How does a small protein grip the edge of a β-sheet, where exposed backbone needs hydrogen-bond partners and oily rings lie close to charged side chains? That is the problem posed by this site on a bacterial pyrimidine/purine nucleoside phosphorylase.

The target sequence: MSEPTSTYANVTLDPRANVYFDGKCVSHNFHLADGTRKSAGVILPATLNFGTVAPEVMELHSGACRVRLAGGEDWTSYGAGDSFSVPGDSSFDIEVTEAVSYVCHYG

The starting design, an 80-residue minibinder: SFSSNEIRKVLRLVAKKSVKAISKELGMDLTMESYPAAEISPGKYEIALMVETEDGEFGTFVVDVELDKEKVEKLLKELQ

The two are predicted to dock like this:
């Protein structure tokens, strides 16, 4: 299988992790050279709700989950190489069955 | 019982109120970036408030909230 192609060179990584939900979620913020902020993280098997302020794109690099956007009833399965978009001022439910690695794009 | 959409609206309101309260306590302008939430036991939620300061620093504040029937009804009424 091919590896995900998303790699980040010459970034400013904040080494302080955000850790929440009893360790089920861990993330780090990083900035591109132009100042763009992103986060990279892991979600362990769990069912969570994520609320958004700015629009987000969740780019998945490993694992397995399914996602249901606010306002809908349908669950969509995602894994490595997939991404999904969430509107600003919204939310999504995520059911992780195999630990997910992701990059979150804001704005 | 309450729908998932009603609970999502209540969680957003609690998150916004919490960031405002922390902002006031610290004397800092905080912008909420996201607010992941999980039900850690029946009716009890943990919300991770991910915020940015005007200086571009990021932080996470964790708040716990119990959302019993009366609290949910009160908060939904505030949204109307």
């Amino acid at each position: 299988m091919s590896e995900p192609t998303s790699t980040y060179a010459n970034v400013t990584l904040d080494p302080r992790a955000n850790v929440y939900f009893d360790g089920k979620c861990v993330s780090h913020n990083f900035h591109l050279a132009d100042g763009t902020r992103k986060s990279a993280g892991v979600i362990l098997p769990a069912t969570l709700n994520f609320g958004t302020v700015a629009p987000e794109v969740m780019e998945l690099h490993s694992g397995a989950c399914r996602v249901r956007l606010a306002g809908g009833e349908d669950w969509t399965s995602y894994g490595a190489g997939d991404s999904f978009s969430v509107p600003g001022d919204s939310s999504f439910d995520i059911e992780v069955t195999e630990a997910v690695s992701y990059v979150c794009h804001y704005g | 019982s309450f729908s998932s959409n009603e609970i999502r609206k209540v969680l957003r309101l609690v998150a916004k109120k919490s960031v405002k309260a922390i902002s006031k306590e610290l004397g800092m302008d905080l912008t909420m970036e996201s607010y992941p939430a999980a039900e850690i036991s029946p009716g009890k939620y943990e919300i991770a408030l991910m915020v940015e300061t005007e200086d571009g620093e990021f932080g996470t504040f964790v708040v716990d909230v119990e959302l019993d029937k009366e609290k949910v009804e009160k908060l939904l009424k505030e949204l109307q």

All structures and binding outcomes here are computed, not measured. Each round makes substitutions in the binder and compares the result with the best design so far.

## Round 1

Do S34R, M50N and F58L together improve binding? No, they are predicted to be roughly neutral, and the starting design stays. On the binder's first strand, R34 replaces a glancing serine contact with packing on target F50 and a salt bridge to target E56. On the second, N50 trades packing on target Y20 for a hydrogen bond. On the third, L58 still lies against target R37 and adds N29. Gains and costs may cancel.

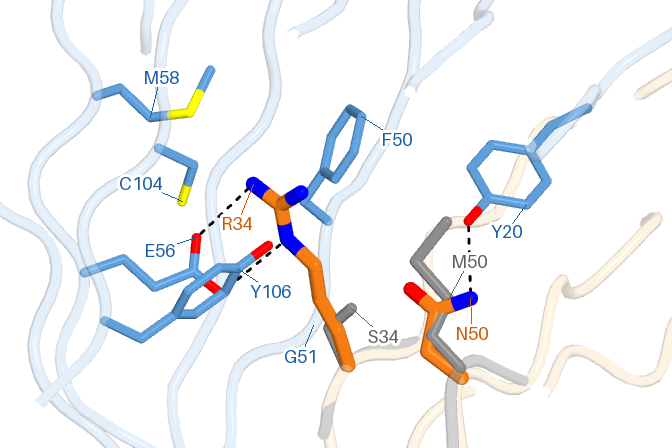
S34R and M50N near target Y20, F50 and E56, with old side chains gray, new ones orange and target residues blue. In every panel, a dashed line is a polar contact in that particular model; the text follows the consensus of the predictions, so the two can differ.

## Round 2

Is the variant with R8N, A37V and F58Y better, worse or tied? Better, by prediction, and all three carry forward. In the first helix, N8 gives up a salt bridge to target D93 but escapes the like charge of target R68. V37 keeps the backbone hydrogen bond to target N49, and Y58 adds a hydrogen bond to target R37. The credit cannot be divided from this round.

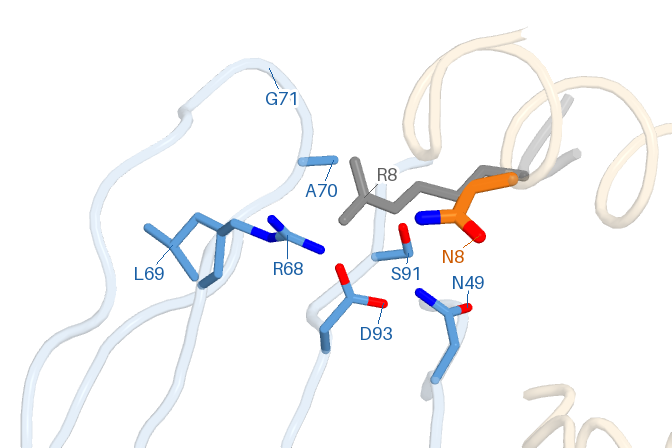
R8N near target N49, R68 and D93.

## Round 3

Does T60V raise predicted binding? It does, and it is kept. Both side chains only brush target N18 from the third strand, so the contacts do not explain the gain. Valine has threonine's shape without the hydroxyl, and may suit a partly sheltered spot.

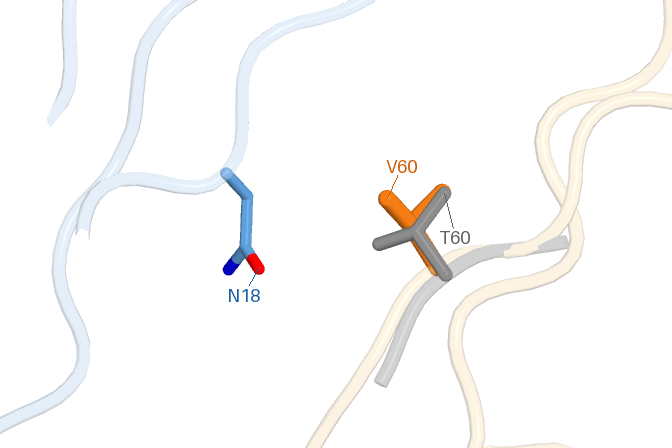
T60V beside target N18.

## Round 4

Would binding suffer with E33I? No, it is expected to hold steady, and E33 stays. Isoleucine on the first strand rests against target R37 where glutamate forms a salt bridge, and binder Y58 loses its hydrogen bond to that arginine. Nonpolar contact may make up for the polar links.

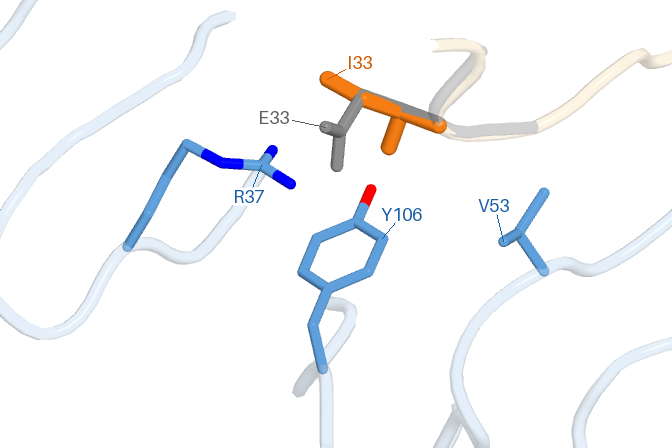
E33I near target R37, V53 and Y106.

## Round 5

Does Y35W improve binding? No, predicted binding worsens, so tyrosine stays. Both residues pack on target G51 and pair with its backbone from the first strand. The contacts offer no clear cause, though the larger ring may sit less comfortably.

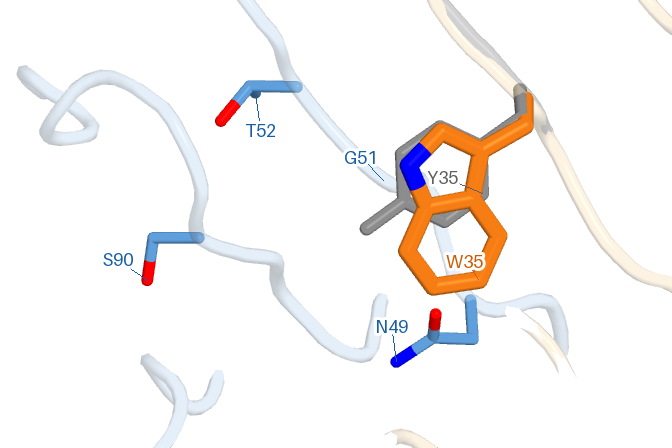
Y35W near target G51, T52 and S90.

## Round 6

How does the reversal N8R compare: better, worse or tied? It is a predicted tie, and N8 stays. Where asparagine barely reaches the target, arginine restores both the salt bridge to target D93 and the proximity to target R68. Attraction and repulsion plausibly offset each other, suggesting that round 2 owes more to its other substitutions.

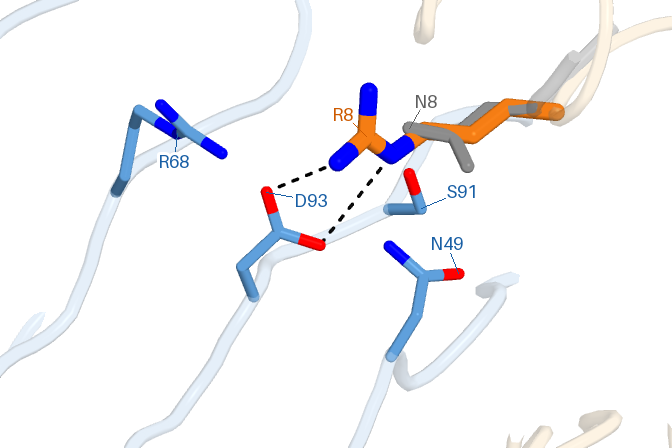
N8R near target R68 and D93.

## Round 7

Do V37Q and E46M raise binding? They don't; predicted binding falls sharply, and both are dropped. Q37 keeps the backbone pairing with target N49 and adds packing and another hydrogen bond there. On the second strand, M46 touches target F21 as glutamate does, but binder A48 loses that ring. Added contacts do not ensure a better design, and either substitution could be responsible.

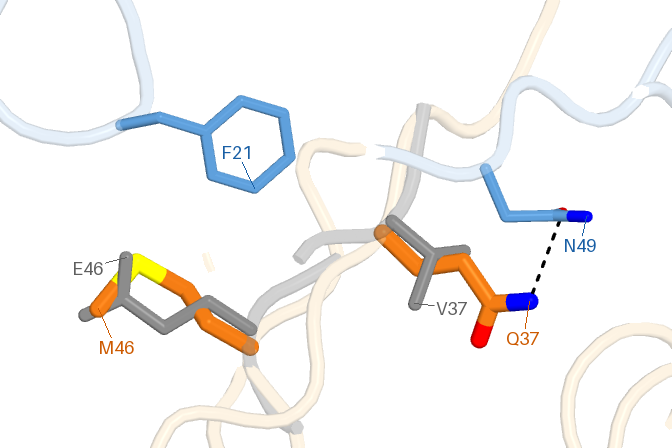
V37Q and E46M beside target N49 and F21.

## Round 8

Would L11Y hurt binding? No, binding is expected to improve, and Y11 carries forward. Leucine in the first helix has no steady contact with the target, whereas tyrosine reaches target N49. Binder N8 also gains hydrogen bonds to target N49 and S91. The longer aromatic side chain probably helps seat the helix beside the paired strands.

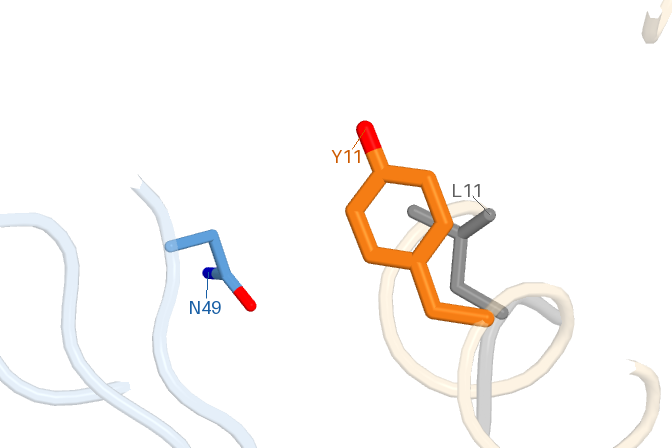
L11Y beside target N49.

## Round 9

Do Y35Q, E46D and Y58F improve binding? No, the prediction is far worse, and none is kept. The original residues pack on target G51, F21, N29 and R37. The variant cannot be placed reliably on the target, so its contacts are unknown. Losing the ring at binder position 35 is one possible cause.

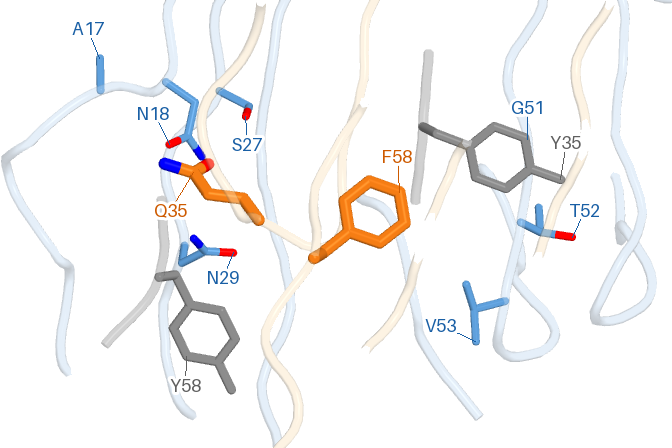
Y58F and Y35Q, laid onto the earlier design's pose, near target N18, N29 and G51.

## Round 10

Are M50E and V62I together better, worse or tied? Much worse in the prediction, so both are discarded. Methionine lies against target N18 and Y20; glutamate hydrogen-bonds to Y20 and still packs there, but leaves N18. On the third strand, I62 loses valine's faint contact with target Y20, and binder P36 also leaves that ring while V60 gains it. Sheltering a charge here may cost more than the hydrogen bond repays.

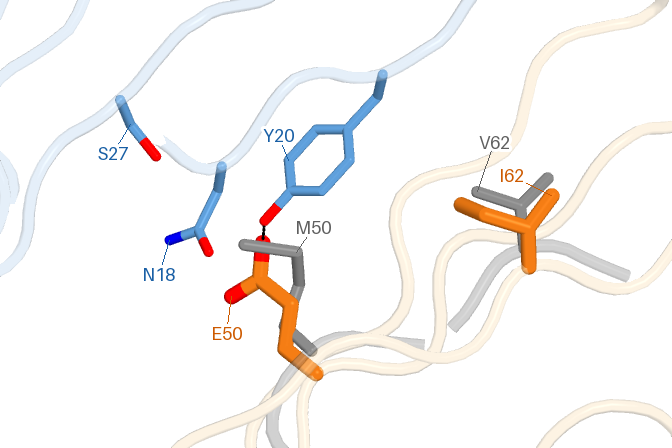
M50E and V62I near target N18 and Y20.

## Round 11

Does M50E raise binding when paired with Y58F? It doesn't; predicted binding again drops steeply, and neither is kept. E50 makes the same contacts as in round 10. F58 loses the hydrogen bond to target R37 but keeps its packing and adds target N18. Suspicion falls on the shared glutamate, especially as uncharged N50 is tolerated in round 1, though M50E is not tested alone.

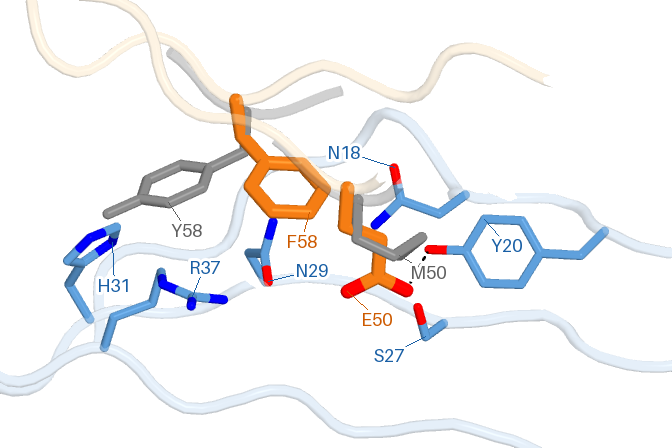
Y58F and M50E near target N18, Y20 and R37.

## Round 12

Would binding suffer with E46D alone? No, it is expected to stay level, and E46 remains. The shorter acid still packs on target F21. This suggests that round 9's loss involves Y35Q or Y58F.

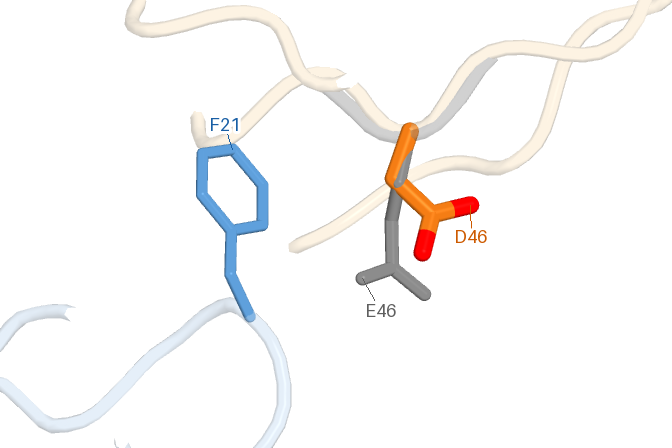
E46D beside target F21.

## Round 13

Do M32L, S34N and Y35M improve binding? No, modelled binding is far worse, and all are dropped. Along the first strand, L32 keeps contact with target V53, N34 gains a hydrogen bond to target E56, and M35 still pairs with target G51. However, binder Y11 loses its packing on target N49, and binder E46 and A48 lose theirs on target F21. Replacing Y35 may unsettle the wider fit, though the blame cannot be isolated.

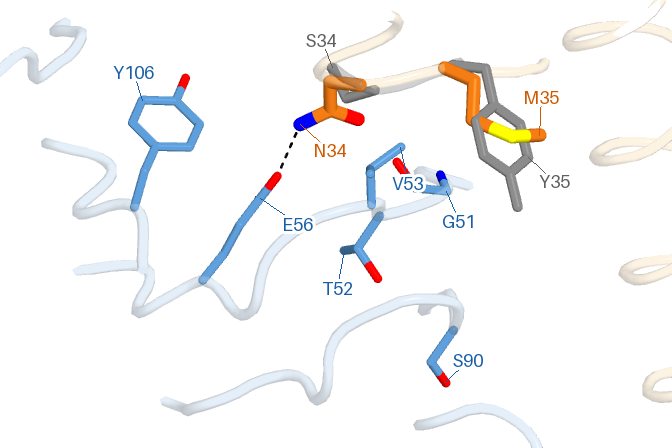
Y35M and S34N near target G51, V53 and E56.

## Round 14

Is the variant with S34G and P36I better, worse or tied? It is predicted to be better, and both carry forward. G34, like serine, only grazes the target. I36 keeps proline's contacts with target Y20, F21 and F50 and extends to L48. Binder R12 gains a salt bridge to target D89 and a hydrogen bond to the backbone of target T52, while binder M32, A48 and M50 lose some packing. Isoleucine favors strands and may fill this oily patch better, but glycine could contribute too.

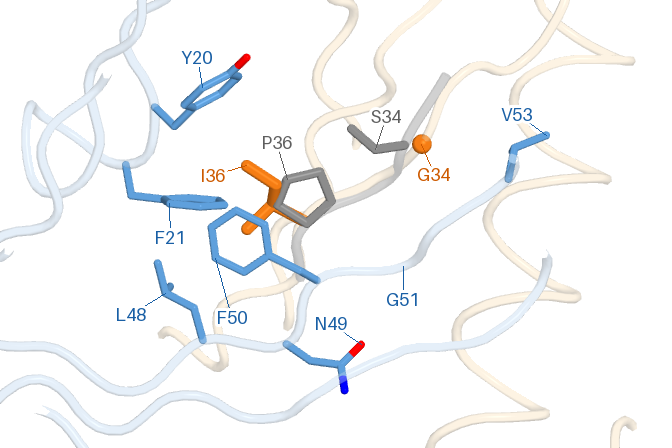
P36I and S34G near target Y20, F21, L48 and F50.

## Round 15

Does Y58Q raise binding? It doesn't; predicted binding is flat, and Y58 stays. Glutamine still lies against target R37 but lacks tyrosine's hydrogen bond to it. As in round 4, that bond appears dispensable.

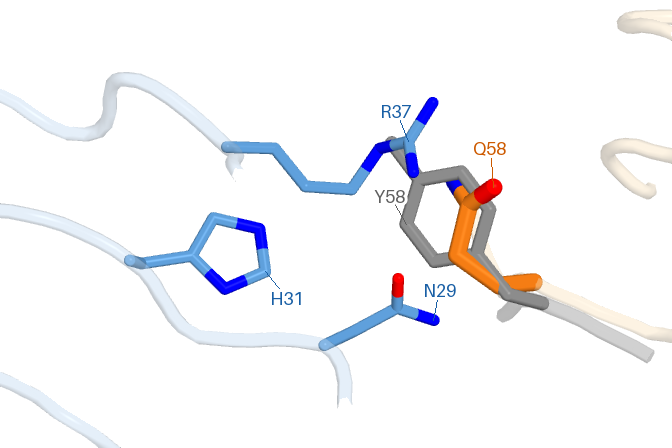
Y58Q near target N29, H31 and R37.

## Round 16

Would I36L and V37D harm binding? Yes, predicted binding suffers greatly, and neither is kept. L36 retains the aromatic contacts but exchanges target L48 for C25. D37 keeps the backbone pairing and packs on target N49. Both remove β-branched side chains, which favor strands, and aspartate adds a charge beside the paired backbones. Either effect could explain the loss.

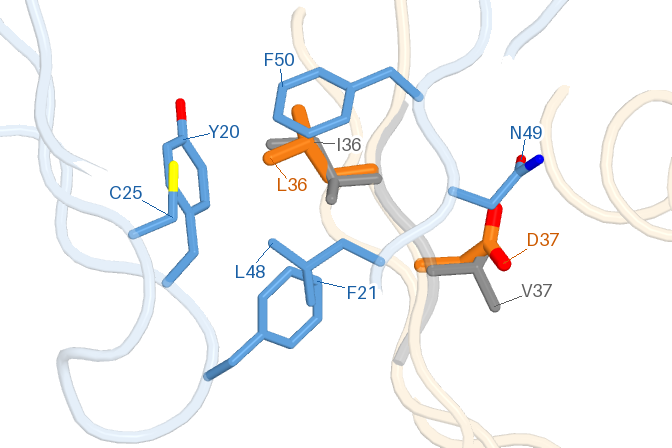
I36L and V37D near target C25, L48 and N49.

## What does this target want from a binder?

The best design comes from round 14 and carries R8N, L11Y, S34G, P36I, A37V, F58Y and T60V. It is predicted to bind far better than the start, with a confidently modelled interface.

Its sequence: SFSSNEINKVYRLVAKKSVKAISKELGMDLTMEGYIVAEISPGKYEIALMVETEDGEYGVFVVDVELDKEKVEKLLKELQ

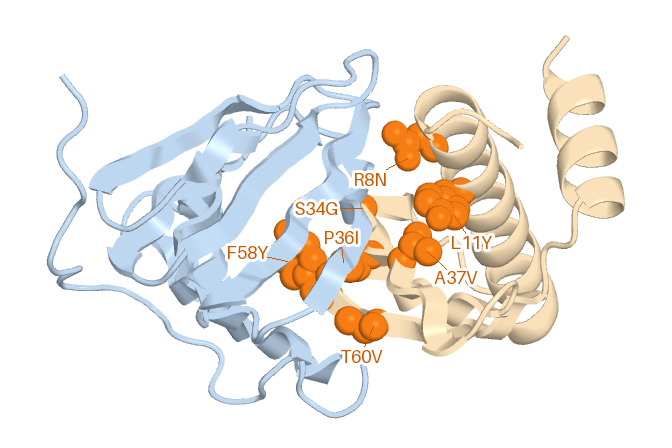
The final complex, with the target pale blue, the binder pale orange and side chains that differ from the start as orange spheres.

The predictions favor a binder strand whose backbone pairs with target G51 and N49 through positions 35 and 37. They favor tyrosine at 35, valine at 37 and isoleucine at 36, which meets target Y20, F21, L48 and F50. Small nonpolar binder residues A38, A48 and V60 surround the same aromatic patch. From the helix, Y11 covers target N49 and R12 pairs with target D89. The gains from Y11 and V60 are the only ones shown by single substitutions.

Binder positions 8, 33 and 58 appear more forgiving, and 46 accepts either acid. The predictions argue against tryptophan at 35 and, less directly because other substitutions come with them, against glutamine or methionine at 35, glutamine or aspartate at 37, and glutamate at 50. Overall, they favor close packing around the paired strands more than extra hydrogen bonds or salt bridges.